# Fitting a minibinder to a Flavobacterium acetyltransferase

Let's begin with the surface our binder covers: the edge of a beta strand near the target's N-terminus and, beside it, a helix bearing both aromatic and charged side chains. The target is a RimJ/RimL family protein N-acetyltransferase from Flavobacterium, and the binder is 65 residues long. Every structure and outcome here is computed rather than measured, so real binding may differ.

Here is the target: MNLILETERLILREMKLSDADALFEMDRNPNVHQYLWNKPITDTSEVNAYIDNVRKQYLDNRIGRFVVVLKETNELIGWAGLKYITEMVNNKINFYDIGYRLNEKFWGKGYASEASFAWIEYGFSKMNIKVIEAVAHKDNVASNIILQKIGLKMTDQFMEDDIPWNWYELNNPNT

And here is the starting binder: FSEMARRVFRRELPEVERKLESGEDRKYRVAISLTVDEDGNEWVRIEFRRKKTGQVWIVRILVPR

Co-folded model of the target and the binder:
Amino acid sequence: MNLILETERLILREMKLSDADALFEMDRNPNVHQYLWNKPITDTSEVNAYIDNVRKQYLDNRIGRFVVVLKETNELIGWAGLKYITEMVNNKINFYDIGYRLNEKFWGKGYASEASFAWIEYGFSKMNIKVIEAVAHKDNVASNIILQKIGLKMTDQFMEDDIPWNWYELNNPNT
Amino acid sequence: FSEMARRVFRRELPEVERKLESGEDRKYRVAISLTVDEDGNEWVRIEFRRKKTGQVWIVRILVPR
Repeated sequence: MNLILETERLILREMKLSDADALFEMDRNPNVHQYLWNKPITDTSEVNAYIDNVRKQYLDNRIGRFVVVLKETNELIGWAGLKYITEMVNNKINFYDIGYRLNEKFWGKGYASEASFAWIEYGFSKMNIKVIEAVAHKDNVASNIILQKIGLKMTDQFMEDDIPWNWYELNNPNT
Repeated sequence: FSEMARRVFRRELPEVERKLESGEDRKYRVAISLTVDEDGNEWVRIEFRRKKTGQVWIVRILVPR
């Protein structure tokens, strides 16, 4: 994608295979997956496959999740970004999802919201996206708070794979 | 700067100029420049500065070699 986003504290860049160890350390932690499909990664080959899939999305869709790097320490702290969704979710298809996942040791510091603000501004201002969507597990208090803090509004609730989800939307104010 | 850097800059400039001429920049001042990093990579840099707080966020686009 030839793109870097930069915030006060963060660098957002393309995910690379050299990131595998840091992403594995994050994704093996069960607490990181508590409100997802609860499937922690068990070996580095799964991380490499995930990275390759994300890098393919950069080519196919010209967008995808970036790694989040903390400027102060140069540590990879997780990933965040927009993803183009081509399958049906909650009766919606062909939409842009905002999401993030941070290593637990970096939670509660405003990093997820800081990265997400940058991606929202990029999506609206540079990509001219009309609507950004997101989903969060109904009981994931932190994710629901962050989605509201970054300006998304809950517009629906639904069940998928026996998981209760909240559906969030944000319309581009510049259109 | 290289020919490719000038091409990428010219691709991005009209959108920045449109934002400066319209009301779309009410929250932000927007600036565009060419830069070179310490490895000799050329970048198009678009800076968004929030008018009320001075807070900055940046888009950097790598110029292909």

The binder's third strand pairs with that edge, its Ile58, Arg60 and Leu62 making backbone hydrogen bonds to the target's Glu6, Ile4 and Asn2. Binder Trp57 rests on the target helix, while Glu12 and Glu15, from the binder's first helix, form salt bridges with target Lys126. All mutations are in the binder, and we compare each mutant with the current lead, the best design so far.

## 1. L62R

The likely effect of L62R is that binding gets neither stronger nor weaker. On the third strand, arginine lies against target Asn2 and keeps the backbone hydrogen bond, just as leucine does. That bond needs no particular side chain, which may explain the tolerance. We keep the starting design.

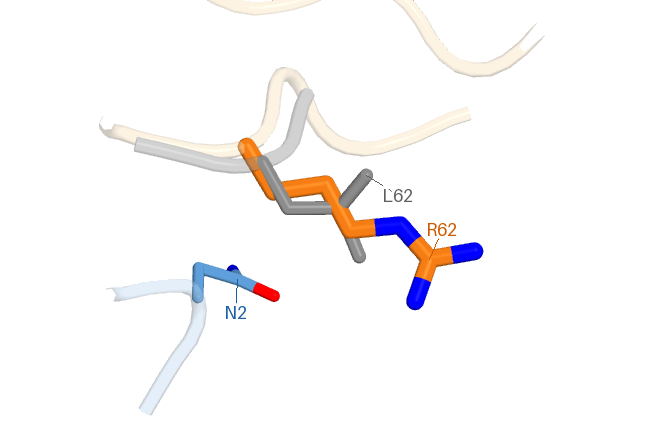
L62R beside target Asn2, with the old side chain in gray, the new one in orange and the target in blue. Only one of the repeated predictions is pictured each time, with dashes for its possible hydrogen bonds; the text follows the consensus of the predictions, so the two can differ.

## 2. E15V and L62I

Introduced together, E15V and L62I are a predicted setback for binding. The mutant cannot be placed reliably on the target, so we reason from the old contacts. Valine cannot replace the first helix's salt bridge from Glu15 to target Lys126, and isoleucine changes the shape next to target Asn2. Either could contribute.

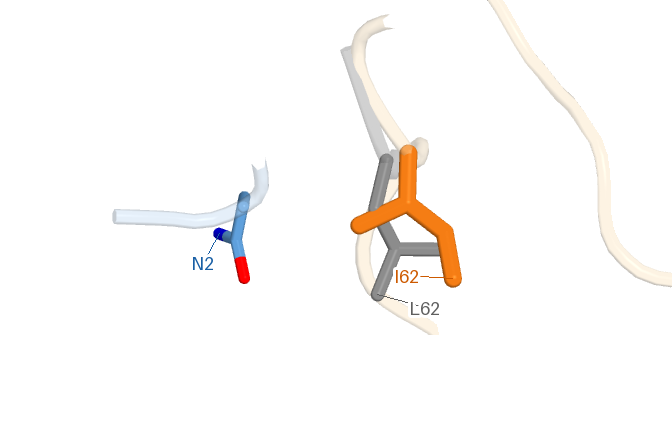
L62I and target Asn2.

## 3. P64F

The P64F mutant looks, in prediction, like a worse binder than the current lead. This proline sits in the binder's tail without a lasting target contact, and the mutant's placement is uncertain, so the contacts offer no explanation.

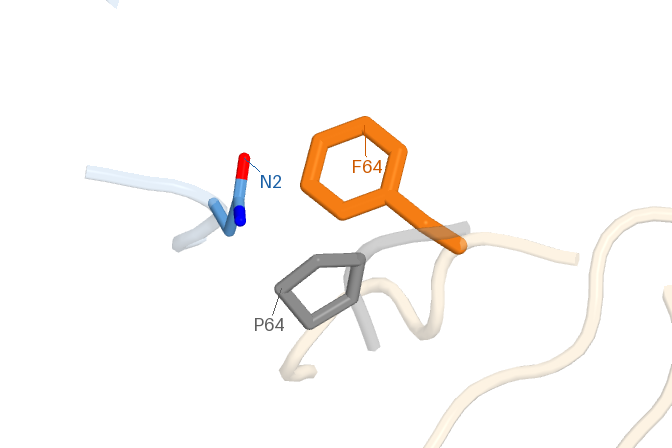
P64F, shown with target Asn2.

## 4. Y28F and I61K

The expected effect of Y28F with I61K is that binding gets much weaker, and no dependable bound arrangement emerges. In the lead, Tyr28 on the first strand leans on target Glu121, and Ile61 on the third only grazes target Asn2. A charge in place of isoleucine might unsettle the pairing strand, but we cannot separate that from the lost hydroxyl.

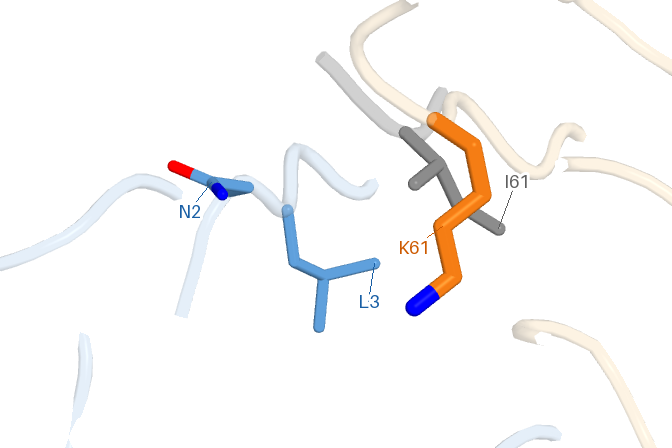
I61K, overlaid on the earlier design's pose, with target Asn2 and Leu3.

## 5. Y28F and I58V

In this binder, Y28F and I58V are a computed setback for binding. Each trims a contacting side chain: the first loses a hydroxyl near target Glu121, the second a methyl group by target Glu6. Poorer packing is plausible, though we have no trustworthy complex to check.

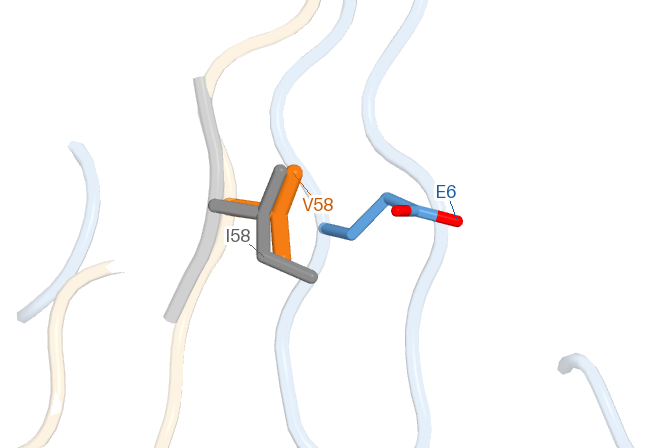
I58V and target Glu6.

## 6. R60Q

The R60Q mutant is predicted to be a far worse binder than the current lead. On the third strand, Arg60 lies against target Ile4 and forms a salt bridge with target Glu6. The mutant's position is unresolved, but glutamine is shorter and neutral, so losing the charge pair is a reasonable explanation.

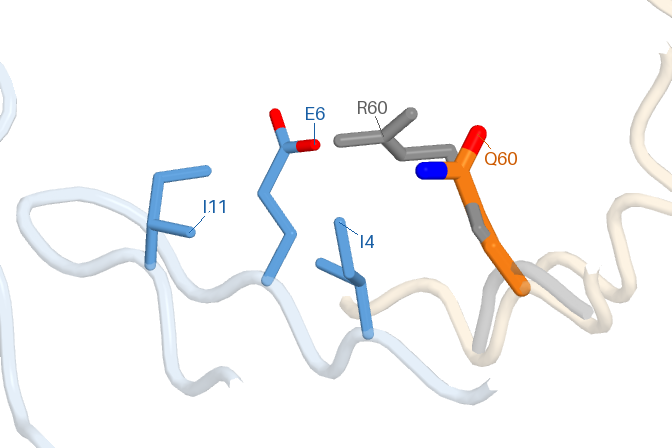
R60Q, overlaid on the earlier design's pose, with target Ile4, Glu6 and Ile11.

## 7. E12D and K19M

With E12D and K19M, both in the first helix, we expect binding to get much weaker. Aspartate keeps the charge of Glu12 but may fall short of target Lys126, while methionine removes a charge from a position that just brushes target Ser125. Without a reliable placement, we cannot divide the blame.

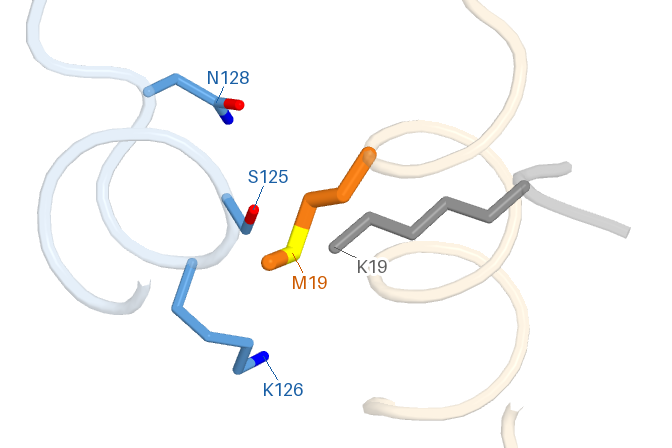
K19M, overlaid on the earlier design's pose, with target Ser125, Lys126 and Asn128.

## 8. M4R and D25W

Introduced into this binder, M4R and D25W are a large predicted improvement for binding. Position 4, in the first helix, has no persistent target contact before or after. Neither does the loop residue Asp25, but tryptophan there settles against target Ser125 and Lys126.

Around it, binder Lys19 and Tyr28 gain hydrogen bonds to target Asn128 and Glu121 respectively, and binder Glu24 meets target Asn174. The broad ring plausibly anchors the loop at the end of the target helix, though this pair does not isolate its effect. We carry both mutations forward.

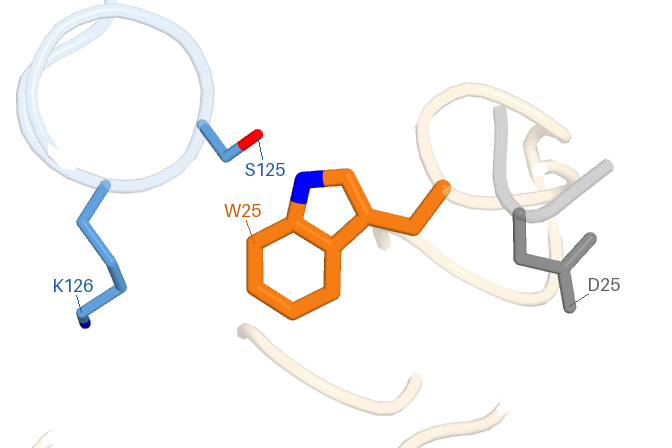
D25W with target Ser125 and Lys126.

## 9. V59T

As modelled, V59T looks like a far worse binder than the current lead. Val59, on the third strand, nestles against target Leu5 and Tyr122. Threonine has nearly the same shape, with a hydroxyl in place of a methyl, yet no convincing complex forms. This hydrophobic patch probably tolerates a polar group poorly.

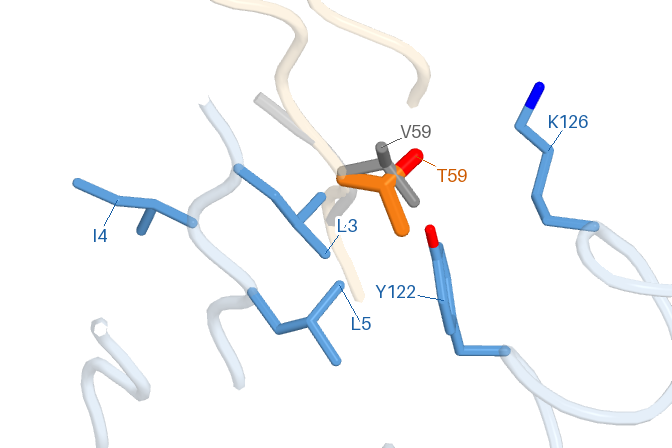
V59T, overlaid on the earlier design's pose, with target Leu3, Ile4, Leu5, Tyr122 and Lys126.

## 10. E21R and Q55R

The predicted effect of E21R with Q55R is that binding gets stronger. On the third strand, Gln55 hardly reaches target Phe117, whereas arginine lies against it; a long side chain with a flat, charged tip suits an aromatic ring. Binder Tyr28 also gains packing against target Glu121. Position 21, in the first helix, makes no regular contact either way, but may help indirectly. Both mutations join the lead.

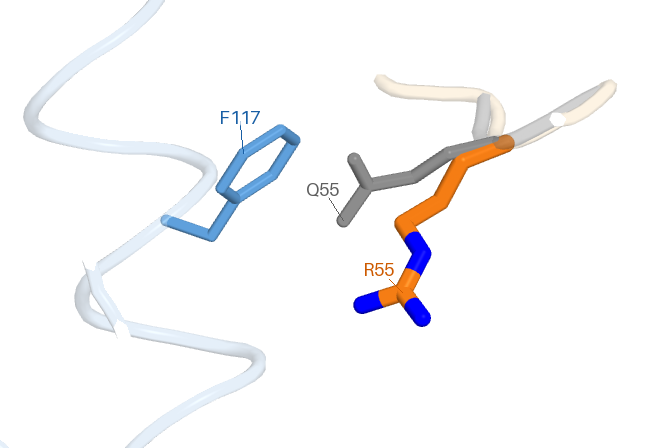
Q55R and target Phe117.

## 11. E24Q

Introduced into this lead, E24Q is an expected setback for binding. The loop residue still touches target Asn174 and adds a hydrogen bond to target Asn128. Binder Lys19 gains a bond to the backbone of target Ser125, and binder Lys27 a salt bridge to target Glu121. These gains do not explain the decline, and we keep glutamate.

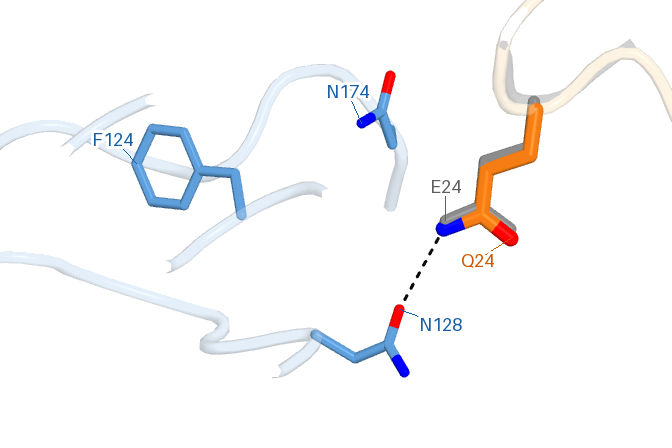
E24Q with target Phe124, Asn128 and Asn174.

## 12. W25Q and W43V

The mutant with W25Q and W43V looks, by computation, like a far worse binder than the current lead. In the lead, Trp25 covers target Ser125 and Lys126 and hydrogen-bonds to the Ser125 backbone; glutamine merely skims target Asn174. On the second strand, valine gives up the contact Trp43 makes with target Ile4, although binder Leu62 now touches that residue.

Binder Lys19 and Tyr28 also lose hydrogen bonds, and binder Trp57 leaves target Tyr122. Removing the large rings seems to loosen the wider interface.

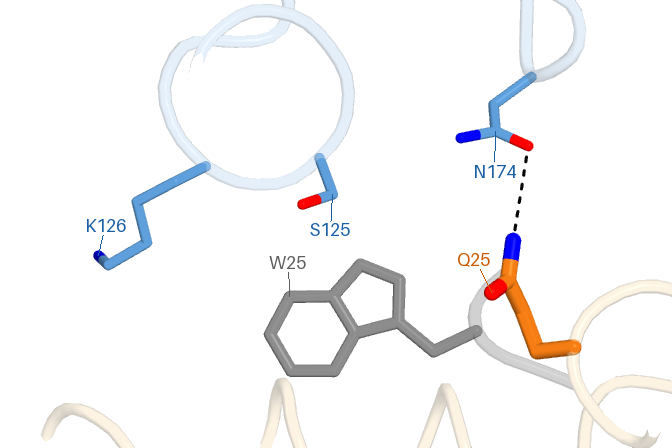
W25Q with target Ser125, Lys126 and Asn174.

## 13. Y28F and F48E

The modelled effect of Y28F with F48E is that binding gets much weaker. Binder Tyr28 hydrogen-bonds to target Glu121 and Ser125, while phenylalanine here holds no stable contact. On the second strand, Phe48 rests against target Lys126, and its replacement puts a negative charge near target Glu121. Repulsion and lost packing could both matter. Binder Lys19 switches from target Asn128 to Glu121, and the binder's Glu24 and Trp25 lose contacts too.

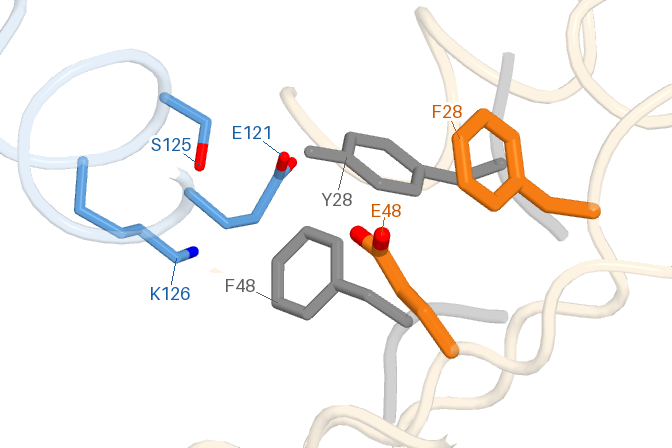
Y28F and F48E with target Glu121, Ser125 and Lys126.

## 14. E12K and K19R

Together, E12K and K19R are a predicted setback for binding. Reversing the charge at position 12 turns a salt bridge with target Lys126 into a probable repulsion, and binder Glu15 loses its bridge as well. Binder Arg19 bonds to the backbone of target Ser125, where lysine reaches Asn128. My inference is that Lys126 prefers acidic neighbours, though neither mutation is tested alone.

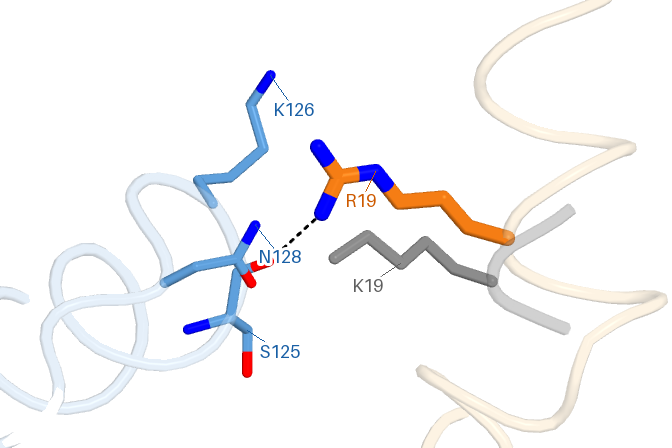
K19R with target Ser125, Lys126 and Asn128.

## 15. Y28R and I58Y

The mutant carrying Y28R and I58Y is expected to bind far less well than the current lead. Binder Arg28 forms a salt bridge with target Glu121 in place of tyrosine's packing and hydrogen bonds, while Tyr58 preserves the contacts with target Glu6. Meanwhile, binder Trp25 and Trp57 lose part of their hold on the target helix. The new charge pair apparently cannot make up for that.

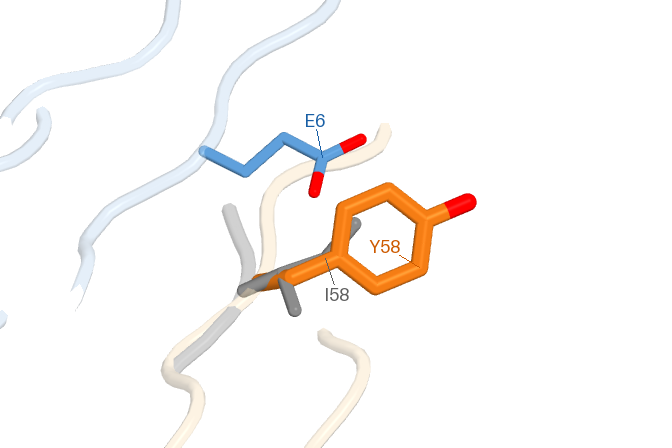
I58Y and target Glu6.

## 16. Y28F and R60K

The computed effect of Y28F with R60K is that binding stays about the same. Binder Phe28 loses tyrosine's hydrogen bonds but still leans on target Glu121, so the hydroxyl seems dispensable in this setting. Binder Lys60 gives up packing against target Ile4 but retains the backbone bond and the salt bridge to target Glu6. Set beside R60Q, this suggests that positive charge is what counts there. The lead is unchanged.

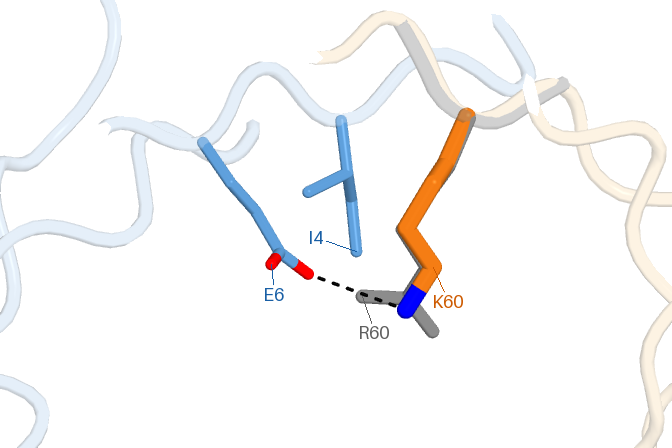
R60K with target Ile4 and Glu6.

## 17. W25N

On its own, W25N is a large predicted setback for binding. The small, polar asparagine keeps none of tryptophan's contacts with target Ser125 and Lys126. Binder Lys19 and Tyr28 lose their hydrogen bonds to target Asn128 and Ser125, and binder Trp57 again leaves target Tyr122. Here position 25 is isolated, and its ring appears to support the contacts around it.

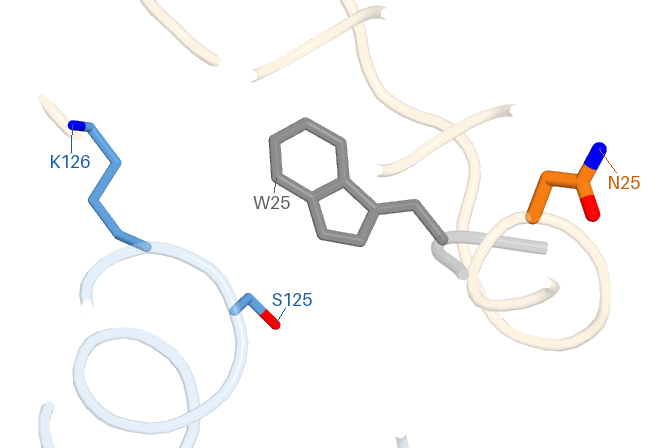
W25N with target Ser125 and Lys126.

## 18. P14A

The P14A mutant looks, in prediction, like a better binder than the current lead. Neither residue keeps contact with the target, although binder Trp57 gains packing against target Lys126. Proline disrupts helical hydrogen bonding and alanine favors it, so the mutation may steady the first helix, which presents Glu12 and Glu15. We carry it forward.

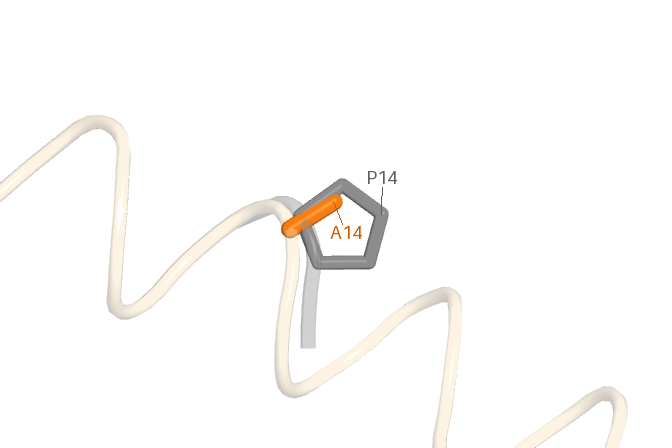
P14A, with no target residue near enough to draw.

## 19. W25Y

The expected effect of W25Y is that binding gets neither stronger nor weaker. Tyrosine rests on target Ser125 and hydrogen-bonds to its backbone. Both this position and binder Phe48 lose their packing against target Lys126, while binder Lys19, Glu24 and Arg55 gain polar contacts. Another aromatic ring seems able to serve where the amides fall short. The lead keeps tryptophan.

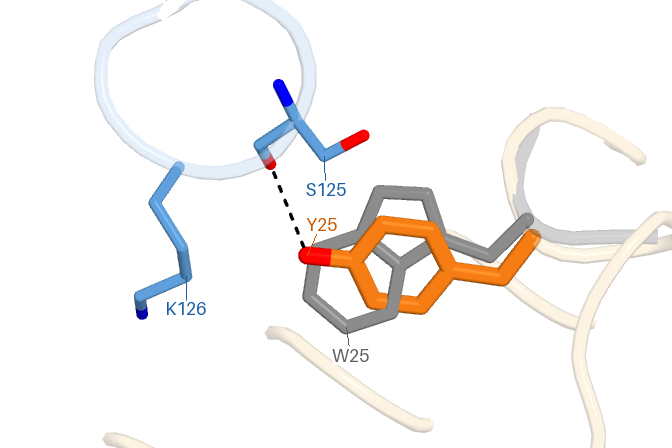
W25Y with target Ser125 and Lys126.

## What this target wants

Our best design carries M4R, P14A, E21R, D25W and Q55R. It is predicted to bind far better than the start, and its interface is modelled with confidence.

Here is its sequence: FSERARRVFRRELAEVERKLRSGEWRKYRVAISLTVDEDGNEWVRIEFRRKKTGRVWIVRILVPR

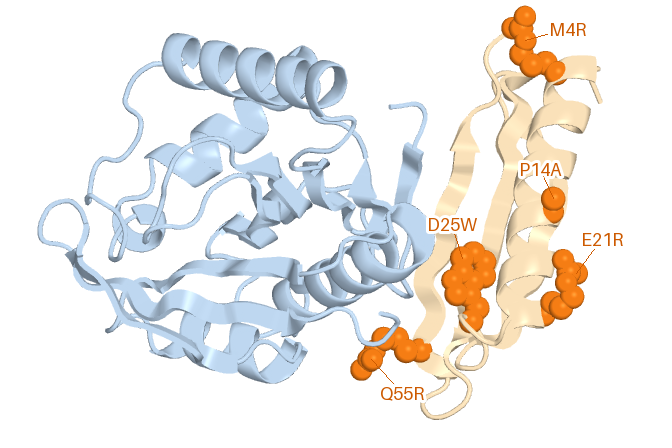
The final complex, with the target in pale blue, the binder in pale orange and side chains that differ from the start as orange spheres.

Along the target's strand edge, the predictions favor backbone pairing through binder positions 58, 60 and 62. They favor a nonpolar side chain at 59, against target Leu5 and Tyr122, and a positive one at 60, facing target Glu6.

Over the target helix, they favor aromatic rings: tryptophan or tyrosine at binder position 25, supported by Trp57 and, on less direct evidence, rings at 28 and 48. Around those rings, the best design offers glutamates at 12 and 15 to target Lys126 and arginine at 55 to target Phe117, and it has alanine in place of proline in its first helix.

What the predictions advise against is a polar group at binder position 59, an amide at 25 or 60, and probably like charges beside target Glu121 or Lys126. Nor do they reliably reward an extra hydrogen bond or salt bridge, especially when aromatic packing is lost along the way.